Researcher: Which surface does the binder cover? The target is an alphaproteobacterial protein of unassigned function.

Target: MPPLIDLPTPPILAEAIRADEAPGALEAMFTARAKREGWSDSQAEWIGRLGVAALDGAVSPTPAAIDRAYKAAGRRLSAGYFNHALDEGKSRLVAFLTVIDLEKQVIMRAGGKPPNYPDQALQTAFRALEEAAARKDSVEEQLATAFLILRQQ

Starting binder: MENLTKEEKIKKGKKALDNIEEYVFARFIEKYSKKPSEELLEAYENFLKASKKAKKKLDSATGDLSWEDVVDIIFDALKHVEEIIFDI

Predicted complex (target, then binder):
């Protein structure tokens, strides 16, 4: 079954399903290209639908769907970004800024205005992050502490 | 009938990549929340890098730009979404 995030059915594909008609020329190009990559027929057909829907502007999830997906992910996603940055050899400060960028991207895609945190707020939040790490809080707890400070802005 | 100009195809291709990025982002978040995975995050990062390259390739296209060219360029990004979109 498709995921919880709505993917509008492209008009060409929807019509083909109801009428058992072949997909349109653009959809067939995406599908053929995916088959050349070695993808299964069902995966290639799905990519064909996605490609055409994207060109028609019909694939974007709603802002509400993005907000729901982010809320469902919770703090685990933020911790994943943080740890991934550390695994790449980045500093804890850079890892924290990566998580802030994630938050801004989510807010923007959910239809809000991304926050602009003053430097002092960032420094205070990062200090709280480091203090939470010294207490041996989990990365999720460290980030929750830091973001509580940022949200006070 | 209206054939799109090169500039209009570039704009549509770049918008398509933006639309795919939004969809893939939502799918990535959903899948990651159920089963956190470094491999999944790396796949998403690779997709983002490929999408940026694809947008740049559209902007720098020389000569005529066919729909086959646009599809191939968009697919440069789409080839990175398998682990994100499908259950494997």
């Amino acid at each position: 079954m498709p995921p919880l995030i709505d993917l509008p059915t492209p008009p060409i594909l929807a019509e083909a399903i109801r009428a058992d008609e072949a997909p349109g020329a653009l959809e067939a190009m995406f599908t053929a290209r995916a088959k050349r990559e070695g993808w299964s027929d069902s995966q290639a057909e799905w990519i064909g639908r996605l490609g055409v829907a994207a060109l028609d502007g019909a694939v974007s999830p709603t802002p509400a769907a993005i907000d729901r997906a982010y809320k469902a992910a919770g703090r685990r996603l933020s911790a994943g970004y943080f740890n991934h940055a550390l695994d790449e050899g980045k500093s804890r400060l850079v890892a924290f800024l990566t998580v802030i960028d994630l938050e801004k991207q989510v807010i923007m895609r959910a239809g809000g205005k991304p926050p602009n945190y003053p430097d002092q707020a960032l420094q205070t939040a990062f200090r709280a992050l480091e203090e939470a790490a010294a207490r041996k809080d989990s990365v999720e707890e460290q980030l929750a502490t830091a973001f509580l400070i940022l949200r006070q802005q | 009938m209206e054939n799109l100009t090169k500039e209009e195809k570039i704009k549509k291709g770049k918008k398509a990549l933006d639309n795919i990025e939004e969809y893939v982002f939502a799918r990535f978040i959903e899948k990651y929340s159920k089963k956190p995975s470094e491999e999944l995050l790396e796949a998403y990062e690779n997709f983002l890098k490929a999408s940026k390259k694809a947008k740049k390739k559209l902007d720098s296209a020389t000569g005529d730009l066919s729909w086959e060219d646009v599809v191939d360029i968009i697919f440069d990004a789409l080839k990175h979404v398998e682990e994100i979109i499908f259950d494997i």

Modeller: The binder's three helices cover a largely helical surface, with nonpolar patches around target F30, L55 and L77 bordered by arginines. All structures and binding outcomes here are predictions, with no measurements behind them. Each round mutates the template, the best binder so far.

Researcher: What is the expected outcome of K11A with D72E?

Modeller: Probably unchanged binding, so the template stays. Position 11 has no steady contact either way. In helix 3, E72 keeps the aspartate's salt bridges to target R33 and R36, so either acid seems to serve.

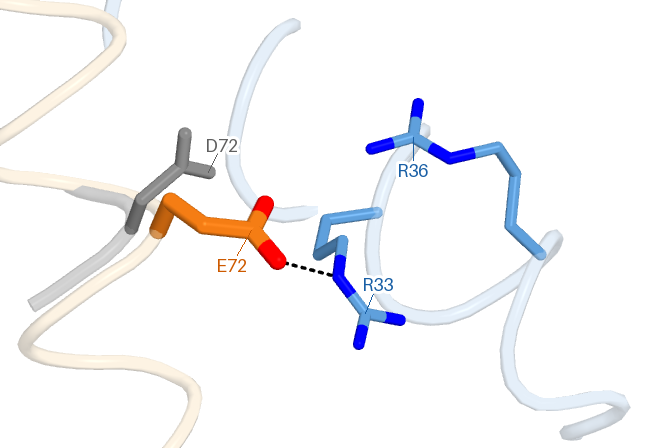
D72E beside target R33 and R36, with the old side chain gray, the new one orange and target residues blue. Here and below, any dashes link polar atoms that lie close in one sampled model; the description keeps to bonds found in a majority of the models.

Researcher: If the template acquires N19R, which way would binding move?

Modeller: Probably nowhere, and it isn't kept. This helix 1 arginine preserves the hydrogen bond to target A54's backbone and reaches G57, apparently to little effect.

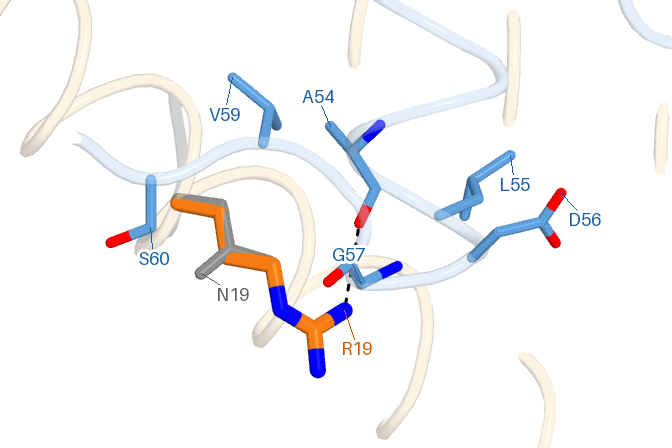
N19R near target A54 and G57.

Researcher: Is F75W likely to gain or lose affinity?

Modeller: Likely neither, so F75 stays. The larger ring in helix 3 retains target R33, A34, E37 and I47 and adds W39. Binder D72 loses its salt bridge to target R36, perhaps offsetting that.

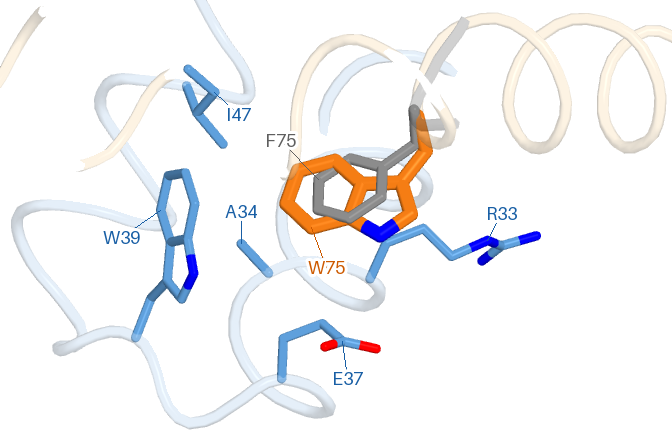
F75W among target R33, A34, E37, W39 and I47.

Researcher: Is binding enhanced by E22D with E82K?

Modeller: Yes, it is predicted to be, and both enter the template. In helix 1, the shorter acid trades a hydrogen bond with target S60 for a salt bridge with R109. Position 82 rests against target W39 with either charge. The bridge may help, but neither mutation is isolated.

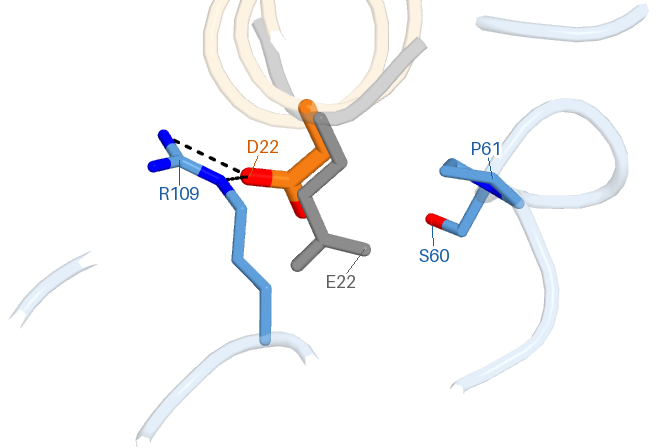
E22D with target S60, P61 and R109.

Researcher: Would E68R with F75Y be a gain or a loss?

Modeller: A predicted loss, and both are dropped. In helix 3, R68 lies closer against target M29, while Y75 hydrogen-bonds to target E37 and W39. Binder E45 loses its bond to target H84, but the contacts don't clearly explain the decline.

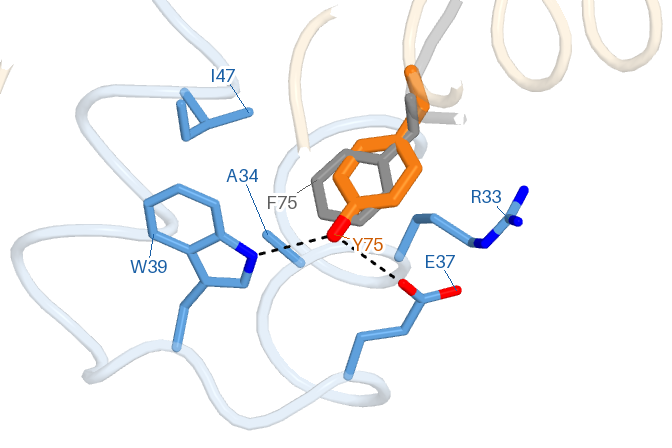
F75Y beside target E37, W39 and I47.

Researcher: What should we expect from I29A?

Modeller: Probably improved binding, and it joins the template. Isoleucine touches target A69, Y70 and L77, whereas alanine touches only A69. Less bulk may let helix 1 settle better: binder E21 gains a salt bridge to target R109, and binder D22 and Y23 reach target P61.

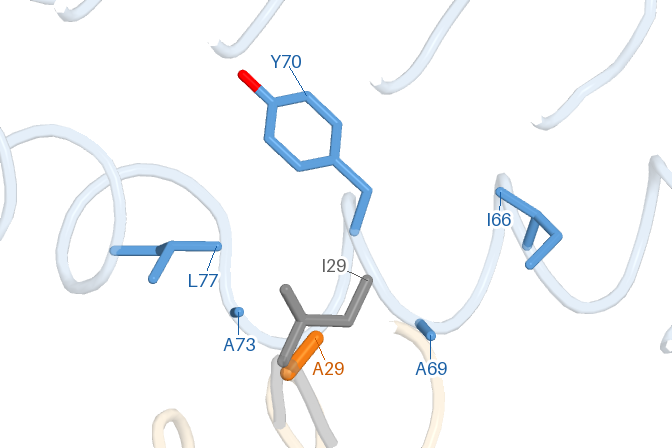
I29A facing target A69, Y70 and L77.

Researcher: Where would E45I with I85F move binding?

Modeller: Most likely it stays flat, and neither is kept. In helix 2, I45 gives up a hydrogen bond to target Y81 for contact with H84. In helix 3, F85 adds target L50 alongside W46. These changes may cancel.

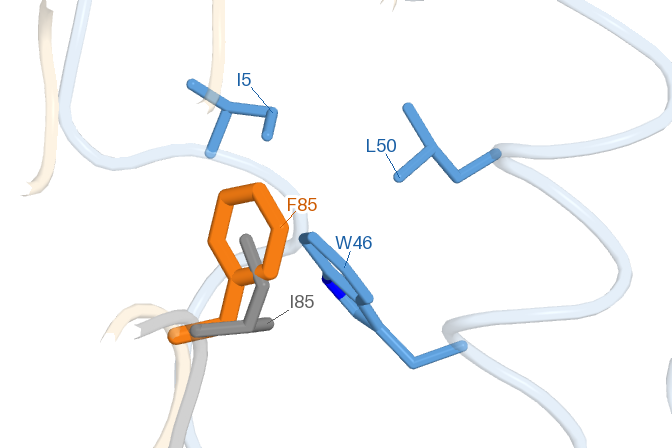
I85F with target I5, W46 and L50.

Researcher: Does E45F with V81W gain or lose affinity?

Modeller: It likely loses a great deal, so both are discarded. F45 lies against target Y81 and H84 without the hydrogen bond. Binder V81 only grazes target I47, while tryptophan presses against I47 and L50. Two bulky rings may shift the binder, since its F28 loses target Y81.

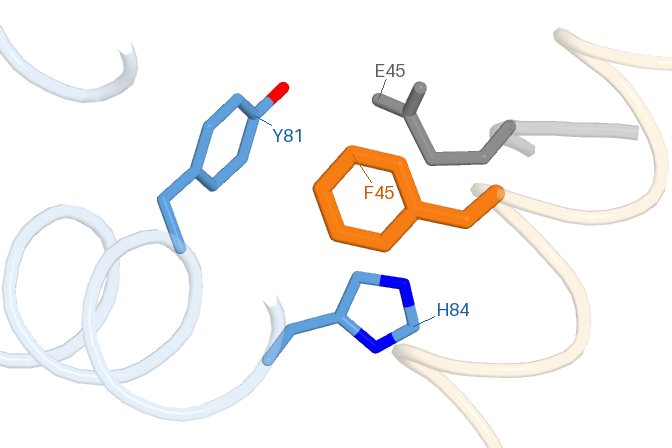
E45F beside target Y81 and H84.

Researcher: Does D22E with Y44N enhance binding?

Modeller: No, predicted binding falls sharply, and the template stands. E22 regains target S60 but forfeits the R109 salt bridge. In helix 2, N44 hydrogen-bonds to target Y81, which the tyrosine only brushes. Either mutation could be responsible.

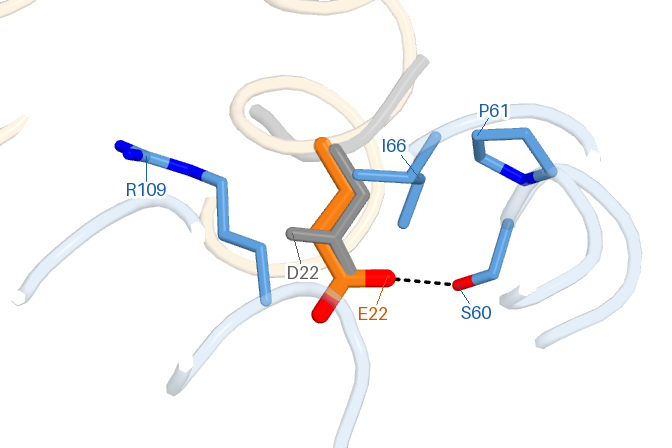
D22E near target S60, P61 and R109.

Researcher: Is D22E with K82E a gain or a loss?

Modeller: A large predicted loss, so neither is retained. E82 still touches target W39, though binder F75 no longer does. E22 again lacks the bridge to target R109. Two declines sharing D22E suggest that the shorter acid fits better, without proving it.

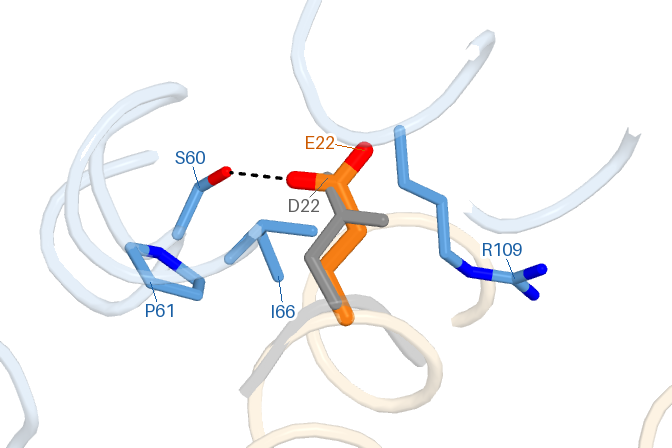
D22E with target S60, P61, I66 and R109.

Researcher: What is the outlook for N19L with Y23N?

Modeller: Probably unchanged binding, leaving the template as it is. Y23's broad contact, including target W46, L50 and P61, shrinks to V59 alone. L19 loses the backbone hydrogen bond but spreads over target A54, G57, V59 and S60, and binder R27 reaches target P3 and W46. These may compensate.

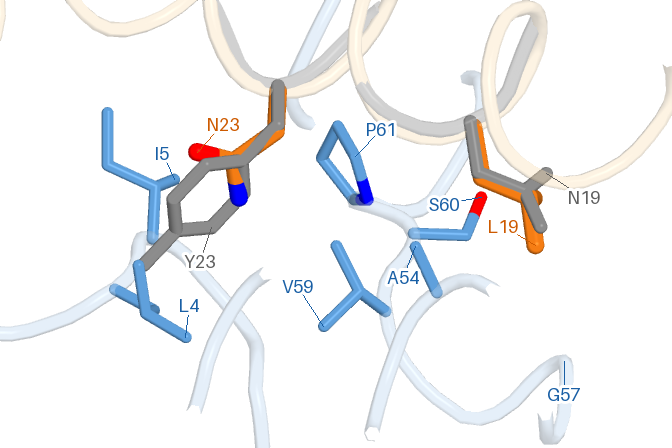
N19L and Y23N near target A54, G57, V59 and P61.

Researcher: Which direction would Y32L with P36R take binding?

Modeller: Steeply downward, most likely, and both are dropped. Binder Y32, in helix 1, covers target R76 and L77, while leucine keeps only L77. The loop proline also rests on target R76, which arginine scarcely reaches. Lost packing, a looser loop or like-charge repulsion could contribute.

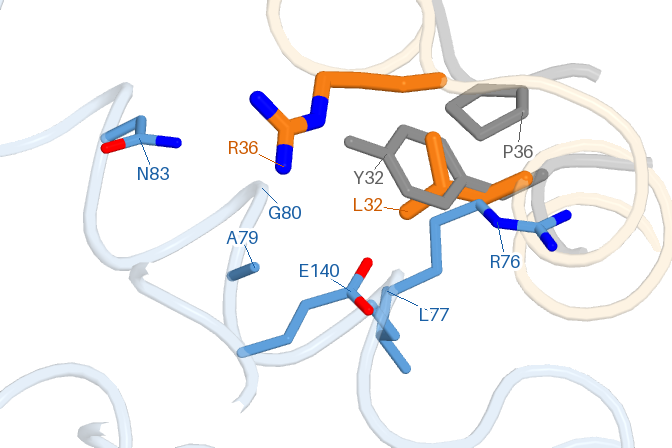
Y32L and P36R around target R76, L77 and N83.

Researcher: Would N19R with A26V gain or lose affinity?

Modeller: It likely gains, and both enter the template. R19 again adds target G57. In helix 1, A26 only skims target I66 and A69, whereas valine nestles against both and P61. Since N19R alone is neutral on an earlier template, valine filling this nonpolar space is the likelier cause.

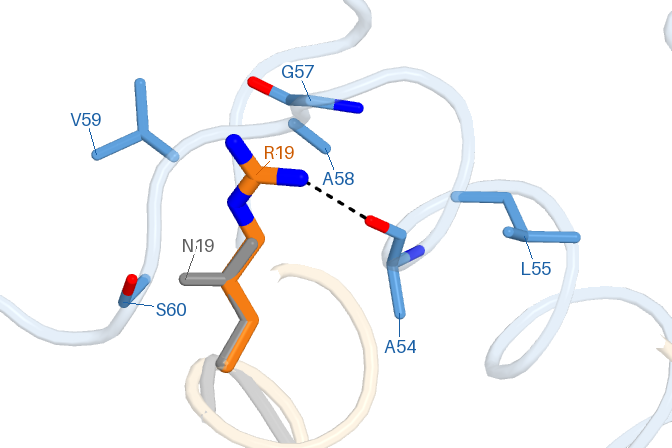
N19R alongside target A54, L55 and G57.

Researcher: Is binding enhanced by F25Q?

Modeller: No, it is predicted to drop greatly, so F25 stays. This helix 1 ring sits among target I66, Y70, V106 and R109, while glutamine merely grazes the last two. A polar side chain apparently cannot replace that broad hydrophobic surface.

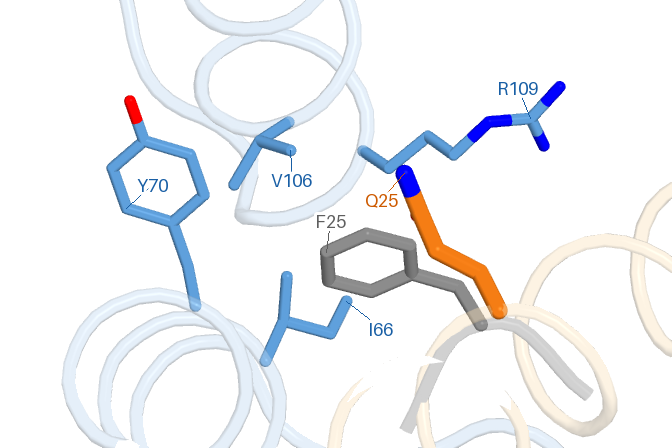
F25Q among target I66, Y70, V106 and R109.

Researcher: Would F25L with A29E be a gain or a loss?

Modeller: A heavy predicted loss, and neither is kept. Leucine is hydrophobic but loses the ring's contacts, only brushing target A69 and L77. E29 puts a charge against nonpolar target A72 and A73, and binder Y32 loses target L77. Both mutations may hurt.

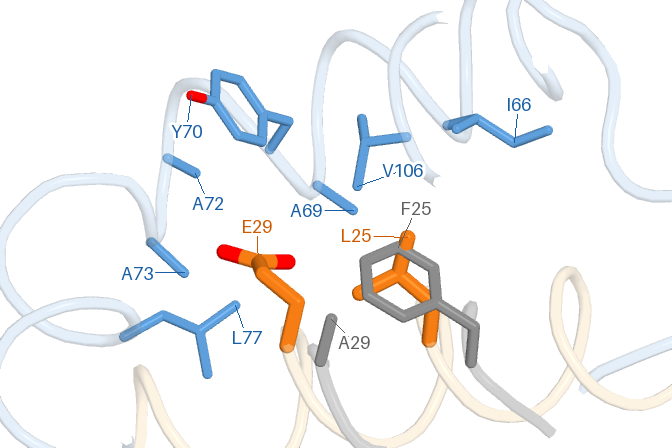
F25L and A29E near target A69, A72, A73 and L77.

Researcher: What is expected of V26A with Y32F?

Modeller: Probably much diminished binding, so the template holds. A26 touches target I5 instead of P61, I66 and A69. F32 keeps target R76 and L77 and adds G80. That points toward the missing valine, although the lost tyrosine hydroxyl could also matter.

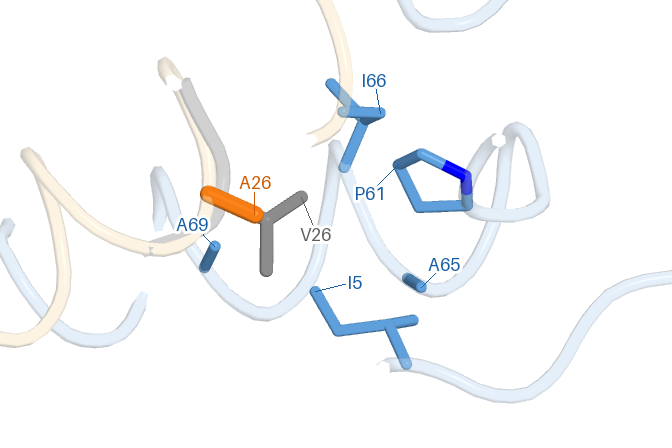
V26A with target I5, P61, I66 and A69.

Researcher: Which design comes out best overall?

Modeller: The one carrying N19R, E22D, A26V, I29A and E82K. Its predicted binding is far better than the starting binder's, with a confidently modelled interface.

Final binder: MENLTKEEKIKKGKKALDRIEDYVFVRFAEKYSKKPSEELLEAYENFLKASKKAKKKLDSATGDLSWEDVVDIIFDALKHVKEIIFDI

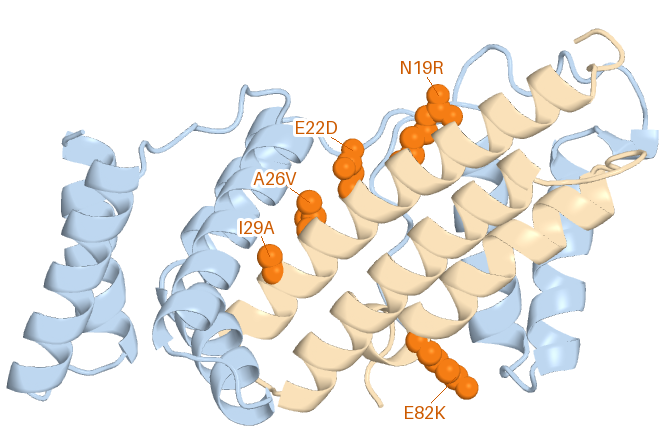
The final complex, with the target pale blue, the binder pale orange and side chains that differ from the start as orange spheres.

Researcher: So what does this target want from a binder?

Modeller: The predictions favor a closely fitted helix 1: phenylalanine at 25 against target Y70 and V106, valine at 26 against P61 and I66, and small alanine at 29 against A69. They also favor aspartate at 22 for target R109, and binder Y32 and P36 over target R76, though that evidence comes from paired mutations.

In helix 3, the models accept either acid at 72 for target R33 and R36, and phenylalanine or tryptophan at 75. Binder W67, V71, I74 and F86 supply further hydrophobic packing, but remain untested. Position 19 is tolerant.

The predictions argue against glutamine at 25, isoleucine at 29 and, less certainly, leucine at 25, glutamate at 22 or 29, and large rings at 45 and 81 together. Extra contacts alone don't reliably improve predicted binding, so each side chain should suit the space it faces.